Target, alkylmercury lyase from Streptomyces lividans (possibly one domain of it): MDSQAQQLATRLTTAFNGGGAASSRPWLWRPLLQLLAQGRPVTVEQIAQATDRTPDQVREALAANPDTEYDERGRITGSGLTQNPTPHHFEVDGQQLYTWCALDTLIFPAILGRPAHVTSPCHATGTPVRLTVEPDQVTSVEPATAVVSIVTPDAPASIRTAFCNQVHFFATPDAGKGWLEEHPVATVLPVADAYQLGRPLTEALLTGDTPPGCC

Starting binder, a 123-residue nanobody: EVQLVESGGRLVRTGGSLRLSCAASGFTPGTYFIGWFRQAPGKEREVVAAIDLLLGNTWHADFVKGRFTISRDNAKNTVYLQMNSLKPEDTAVYYCAALGGRVTSTTVEVDYWGQGTQVTVSS

Folding the sequences together gives this model.
């Protein structure tokens, strides 16, 4: 793993832990991602049952992320992993899903324990970037030169606005140069390095308080 | 620079059909979808349907599912909205839009708007 990528992982972990919006809620977001991956809108009652929490506790925790997506009936349709179209196509278990950003596609397979097939356009050119992301590796990166843009937000209220909307695939490092000129605090990483960046972030986000009623 | 020109709006009877066209040109980096929106008198614009420019996947709002279909002719750079089983409630100005973000019933970021085309459905 590139030393630059490791330094970036440290900065991102610090920013997410300090931001409040990404405050560790491992009791919520892993079960929520698993439910969303089934391809149907998720009810608060489903989450409450899966987490052994009350519906009100679940609603309060969901409200802490202002970017949570709901349908007209108040069911959850997206939170990082989304059933609503984005440029980042994420197919898992035959379900066509989407993610909020490019890095999510590299992180979520480990959390779900399932491989995903990813297709996303190069942000600069529209050239398709395709890859297979397994829980423990990334393979079949096409083009092999693909890179991912990364930023380090300063303790944001909205992770989607401050981070996710700045994280794109590019087909080549050259395709990402215009982005870097316009976003001087950004960097680009080869897909394999961006995948390795996601591992410590995933571990940090999955470690947290034991759910109430446990033990 | 993105240019979006709608056409095809007219008066139709309840139960009738109509096809709207959106000629699109000048796409820039970061444009991922073309969508149709509508605005009825005294109401806010609402998303009707969207089409993904990379894979051609479509999304339709619940209130039009089964009646409206979005499609694209890549050779003509034209996006269509086929509207069937029209109701008086479908009366609105319909807009074509270029989208760079996500498409949901509640959250849509629009980069460029067309001028709009009027659809009127009579009783």
């Amino acid at each position: 793993m590139d030393s630059q990528a490791q330094q970036l992982a440290t900065r991102l972990t610090t920013a997410f832990n300090g931001g409040g919006a990404a405050s560790s809620r491992p009791w919520l977001w892993r079960p929520l991602l698993q439910l969303l991956a089934q391809g149907r809108p998720v009810t608060v009652e489903q989450i409450a049952q899966a987490t052994d929490r009350t519906p009100d506790q679940v609603r309060e925790a969901l409200a802490a992320n202002p970017d949570t997506e709901y349908d007209e009936r108040g069911r959850i349709t997206g939170s990082g992993l989304t059933q609503n179209p984005t440029p980042h196509h994420f197919e898992v278990d035959g379900q066509q899903l989407y993610t909020w950003c490019a890095l999510d596609t590299l992180i979520f397979p480990a959390i779900l324990g399932r491989p995903a097939h990813v297709t996303s356009p190069c942000h600069a050119t529209g050239t398709p970037v395709r890859l297979t992301v397994e829980p423990d590796q990334v393979t079949s990166v096409e083009p092999a030169t693909a890179v991912v843009s990364i930023v380090t937000p300063d303790a944001p209220a909205s992770i989607r606005t401050a981070f996710c909307n700045q994280v794109h695939f590019f087909a080549t490092p050259d395709a990402g140069k215009g982005w870097l000129e316009e976003h001087p605090v950004a960097t680009v990483l080869p897909v394999a390095d961006a995948y390795q960046l996601g591992r410590p972030l995933t571990e940090a986000l999955l470690t947290g308080d034991t759910p109430p009623g446990c033990c | 620079e993105v240019q979006l020109v709608e056409s095809g709006g007219r008066l139709v009877r309840t139960g009738g059909s109509l096809r709207l066209s959106c000629a699109a040109s000048g796409f820039t980096p970061g444009t991922y979808f073309i969508g149709w929106f509508r605005q009825a008198p005294g109401k806010e614009r609402e998303v009707v349907a969207a089409i993904d420019l990379l894979l051609g996947n479509t999304w339709h709002a619940d209130f039009v599912k089964g009646r409206f279909t979005i499609s694209r002719d890549n050779a003509k750079n034209t996006v269509y909205l086929q509207m069937n089983s029209l109701k008086p409630e479908d009366t609105a100005v319909y807009y074509c839009a270029a989208l760079g973000g996500r498409v949901t019933s509640t959250t849509v970021e629009v980069d460029y708007w067309g001028q709009g085309t009027q659809v009127t459905v009579s009783s």

The site spans target loops around Asn84 to Pro87 and His123, together with strand residues including His89 and Thr119 to Pro121; numbering is sequential along each chain. The binder's CDR1 lies against Pro85 to Pro87, Pro121, His123 and Ala124. CDR2 covers His89, Thr119 to Pro121 and Pro128, while CDR3 runs past Asn84 and Pro85 toward Glu69 and Arg160. All structures and outcomes here are computational predictions, with no experiment behind them.

The first candidate combines p.Arg102Gln and p.Thr106Gly in CDR3 and scores below the starting design, which remains the current lead. Binder Arg102 forms a salt bridge with target Glu69 but also sits near the positive charge of Arg160. Gln102 gives up the bridge, rests against target Thr86, and hydrogen-bonds to Arg160 and the Trp100 backbone. Gly106 loses a faint contact with target Tyr70. The missing bridge or a more flexible loop could explain the loss, but the two changes cannot be separated.

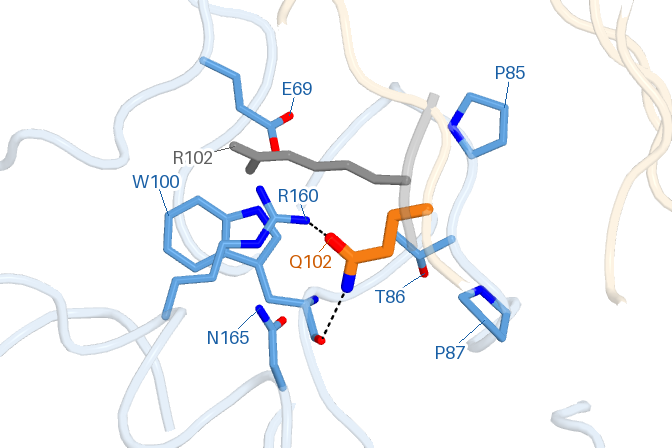
The p.Arg102Gln change, with the old side chain gray, the new one orange, and target residues including Glu69, Thr86, Trp100 and Arg160 blue. Dashes in these pictures mark polar contacts in a single prediction; a bond that most other predictions lack is treated as absent in the text.

Pairing p.Gly101Leu with p.Thr104Tyr brings a large predicted loss. In the current lead, binder Gly101 grazes target Thr86 and Pro87, and Thr104 rests on target Asn84. The candidate cannot be placed reliably, so its contacts are unknown. Both changes add bulk, and this stretch of CDR3 may lack room for it.

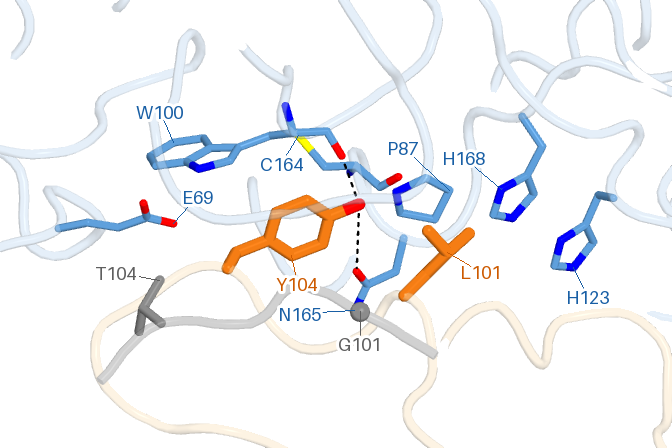
The p.Gly101Leu and p.Thr104Tyr changes, with the earlier binder overlaid on the new pose, near target Pro87, Trp100, His123 and His168.

With p.Val103Thr alone, the prediction is about level with the current lead, and the change is not kept. Either residue makes a backbone-to-backbone hydrogen bond with target Pro85, which plausibly explains why a similarly shaped side chain is tolerated. Nearby, binder Ser105 gains a bond to the target Tyr70 backbone, while Arg102 loses both its salt bridge and its closeness to target Arg160.

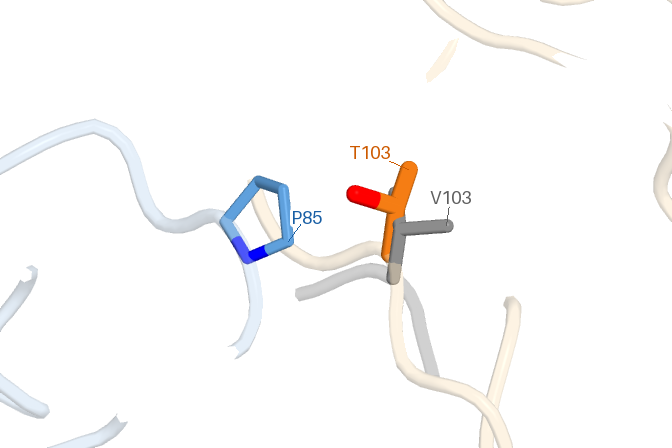
The p.Val103Thr change beside target Pro85.

Next, p.Leu54Ile with p.Glu109Asp comes out far behind in the prediction. Leu54, in CDR2, fits against target Thr119, Ser120, Pro121 and Pro128, whereas binder Glu109 has no stable contact. No dependable pose emerges. Isoleucine branches closer to the backbone and may fit this patch poorly, although an effect of Asp109 on CDR3 cannot be excluded.

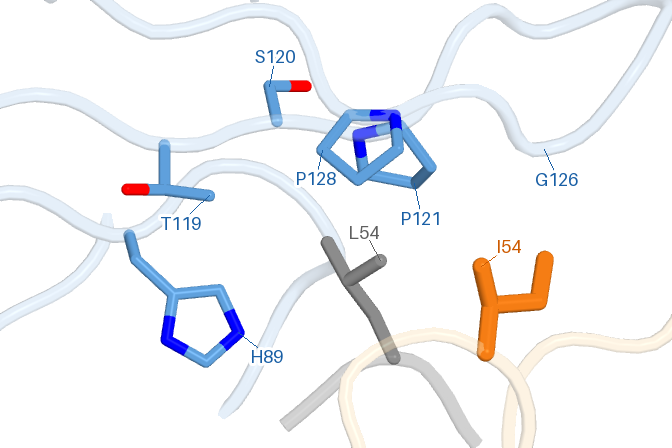
The p.Leu54Ile change among target Thr119, Ser120, Pro121 and Pro128.

A candidate carrying p.Leu54Val and p.Thr106Val also scores far below the current lead. Its placement is again uncertain. Valine shortens the side chain that reaches the target's Pro121 and Pro128, while the replaced Thr106 only brushes target Tyr70. Together with the previous result, this suggests that leucine's shape matters at position 54, though neither candidate isolates it.

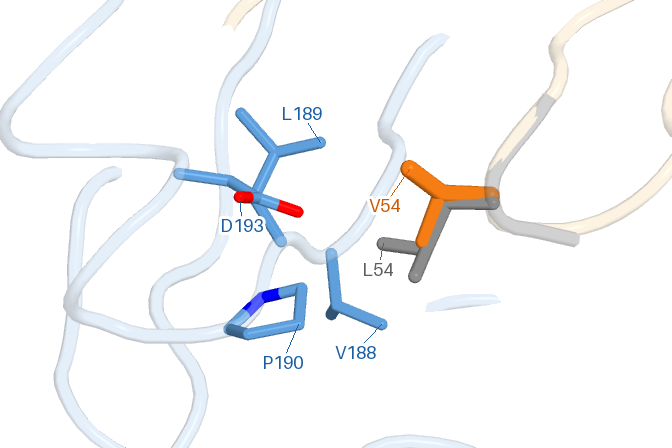
The p.Leu54Val change, with the earlier binder overlaid on the new pose, and target Val188, Leu189, Pro190 and Asp193.

In CDR1, p.Gly30Ser gives a slight predicted loss. The binder's Gly30 backbone hydrogen-bonds to that of target His123, but Ser30 holds no lasting contact. Glycine may allow a backbone shape that serine adopts less easily. New contacts elsewhere, including a hydrogen bond from binder Asn57 to target Gln96, may soften the cost.

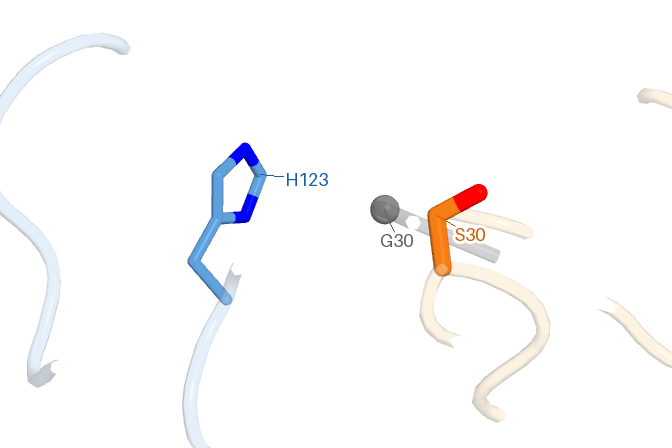
The p.Gly30Ser change beside target His123.

Together, p.Arg102His and p.Thr106Gln roughly tie with the current lead and are not carried forward. His102 lies against target Thr86 and Arg160 and hydrogen-bonds to the latter, giving up the Glu69 salt bridge. Gln106 reaches target Tyr70 and bonds to its backbone. The gains may simply offset the lost bridge and a new approach of like charges, binder Asp62 and target Asp71.

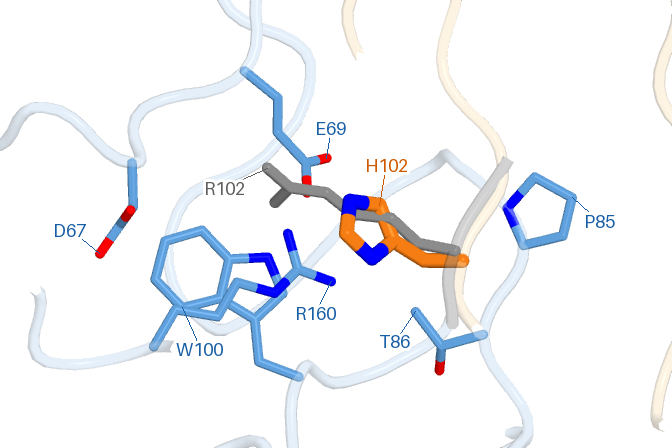
The p.Arg102His change with target Glu69, Thr86, Trp100 and Arg160.

For p.Tyr32Asn with p.Ser105Gln, the predicted loss is large. Binder Tyr32 lies against target Pro87 and Pro121 and hydrogen-bonds to His123, while Ser105 merely skims target Tyr70 and Glu72. The candidate has no trustworthy pose. Aromatic rings pack well against prolines, so removing the tyrosine is a likely cause, though Gln105 may contribute.

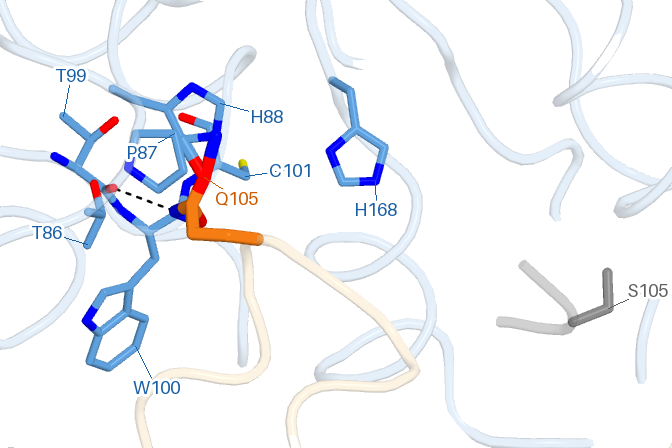
The p.Ser105Gln change, with the earlier binder overlaid on the new pose, near target Thr86, Pro87, Trp100 and His168.

The combination of p.Asn57Gly and p.Thr106Arg comes out behind in the prediction. Binder Asn57 lightly touches target His89, Gln96 and Tyr98, and glycine loses these contacts. Arg106 adds packing against target Tyr70 and a hydrogen bond to the Asp71 backbone. The contacts alone do not explain the loss; extra flexibility in CDR2 is one possibility.

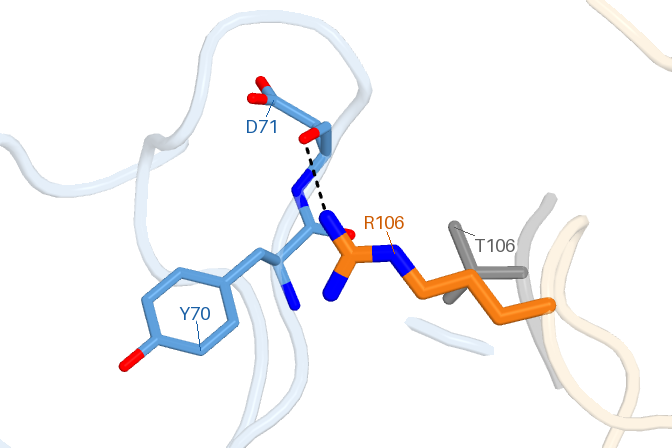
The p.Thr106Arg change beside target Tyr70 and Asp71.

Within CDR2, p.Leu55Gln plus p.Asn57Leu scores below the current lead, which is still the starting design. Leu55 normally covers target His89 and Thr119, with Asn57 at the edge of the interface. The new pose is too uncertain to show what replaces those contacts or which change is responsible.

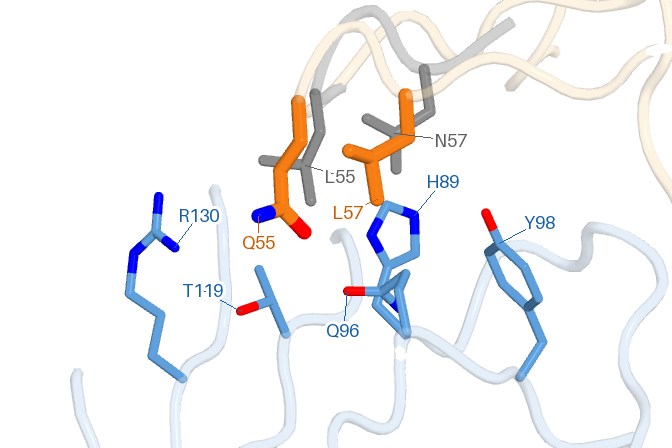
The p.Leu55Gln and p.Asn57Leu changes with target His89, Gln96, Tyr98 and Thr119.

The single change p.Thr104Ser yields a predicted gain, and this candidate becomes the current lead. Serine sits against target Asn84 just as threonine does, so the contacts offer no clear explanation. Dropping a methyl group while keeping the hydroxyl may let CDR3 settle more comfortably.

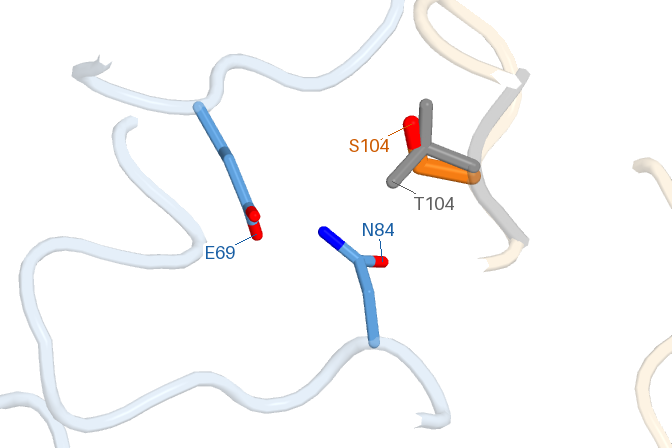
The p.Thr104Ser change with target Glu69 and Asn84.

On this background, p.Arg102Gln with p.Thr106Ser comes out far ahead in the prediction, and both changes are kept. In the Ser104 design, binder Arg102 lies against the like-charged target Arg160 and shows no salt bridge to Glu69. Gln102 hydrogen-bonds to target Glu69, Thr82, Arg160 and the Asn84 backbone, and nestles against Asn84 and Thr86. Its neutral amide both donates and accepts hydrogen bonds, which suits a pocket holding opposite charges. Ser106 makes no persistent contact, and binder Asp62 is no longer close to target Glu72.

The same glutamine is part of a predicted loss in the first candidate, where it accompanies Thr104 and Gly106 and bonds differently. Its value therefore seems to depend on the surrounding loop, and it cannot take sole credit.

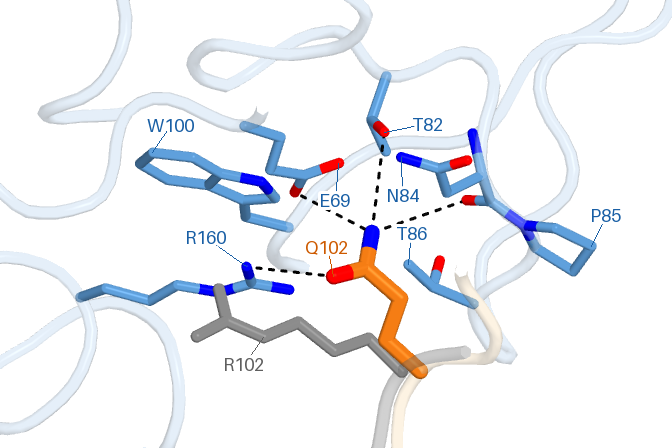
The p.Arg102Gln change among target Glu69, Thr82, Asn84, Thr86 and Arg160.

Adding p.Pro29Ser and p.Val110Ala gives a candidate that scores above the current lead and replaces it. Ser29 keeps proline's contact with target Ala124, and binder position 110 has no regular contact before or after. The backbone bond from binder Gly30 to target His123, seen at the start but absent from the preceding lead, returns, while Val103 loses some packing against target Pro85. Serine may free CDR1 to form that bond, though Ala110 could also act indirectly.

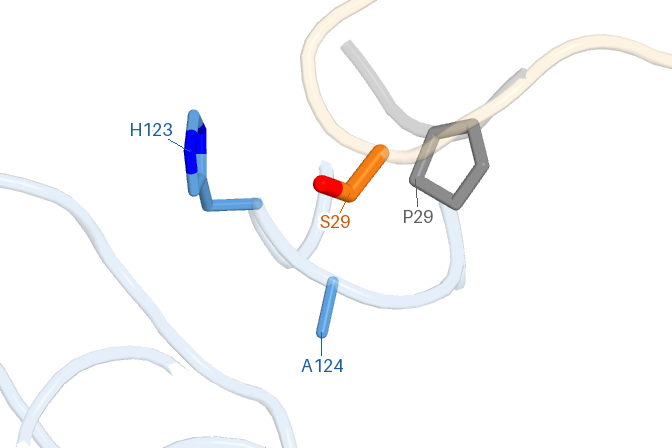
The p.Pro29Ser change beside target His123 and Ala124.

With p.Leu55Ser and p.Asn57Leu, the prediction is essentially unchanged, so the current lead stands. Ser55 keeps only a glancing contact with target His89, where leucine covers both His89 and Thr119. Leu57 now rests against target Gln96, so packing gained at one position may balance packing lost at the other.

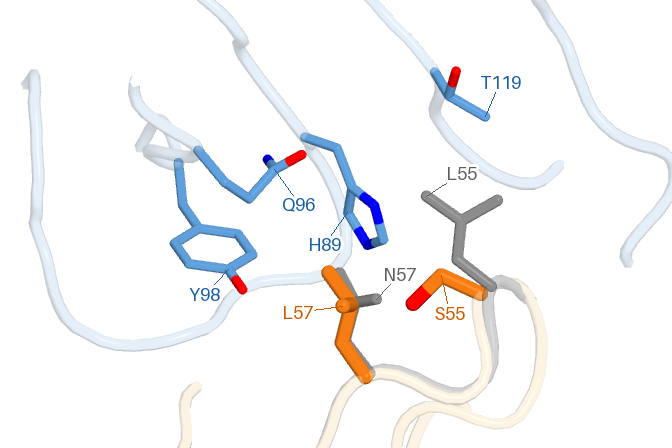
The p.Leu55Ser and p.Asn57Leu changes with target His89, Gln96, Tyr98 and Thr119.

The best design overall carries p.Pro29Ser, p.Arg102Gln, p.Thr104Ser, p.Thr106Ser and p.Val110Ala. It scores far above the start, and its interface is predicted with confidence.

Final sequence: EVQLVESGGRLVRTGGSLRLSCAASGFTSGTYFIGWFRQAPGKEREVVAAIDLLLGNTWHADFVKGRFTISRDNAKNTVYLQMNSLKPEDTAVYYCAALGGQVSSSTVEADYWGQGTQVTVSS

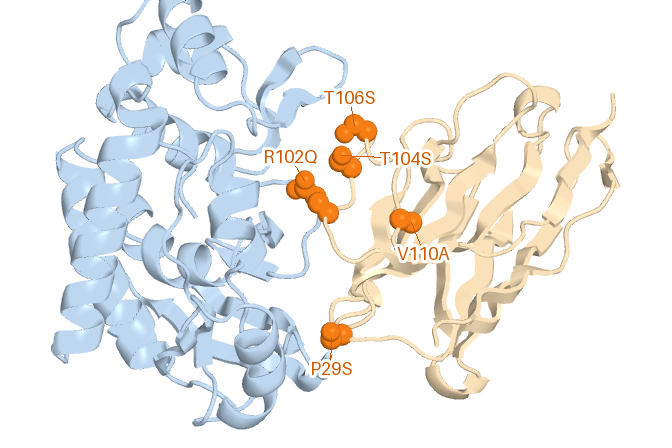
The whole final complex, with the target pale blue, the binder pale orange, and side chains that differ from the start as orange spheres.

Against this target, the predictions favor a neutral hydrogen-bonding side chain at binder position 102, between target Glu69 and Arg160, specifically glutamine accompanied by small serines at 104 and 106. In CDR1 they favor Gly30 for its backbone bond to target His123 and aromatic Tyr32 against Pro87 and Pro121. Ser29 is supported only as a pair with Ala110. In CDR2 they favor keeping Leu54 against target Pro121 and Pro128.

Binder Phe33 and Trp59 on target Pro85, and Asp52 bonded to target His89, also carry the modelled interface, though none is varied. Position 103 bonds through its backbone and accepts valine or threonine, and Leu55 can give way to serine when position 57 is leucine. The predictions argue against serine at 30 and, on the less direct evidence of paired changes, against bulk at 101 and 104, isoleucine or valine at 54, removing the ring at 32, and glycine at 57 or 106.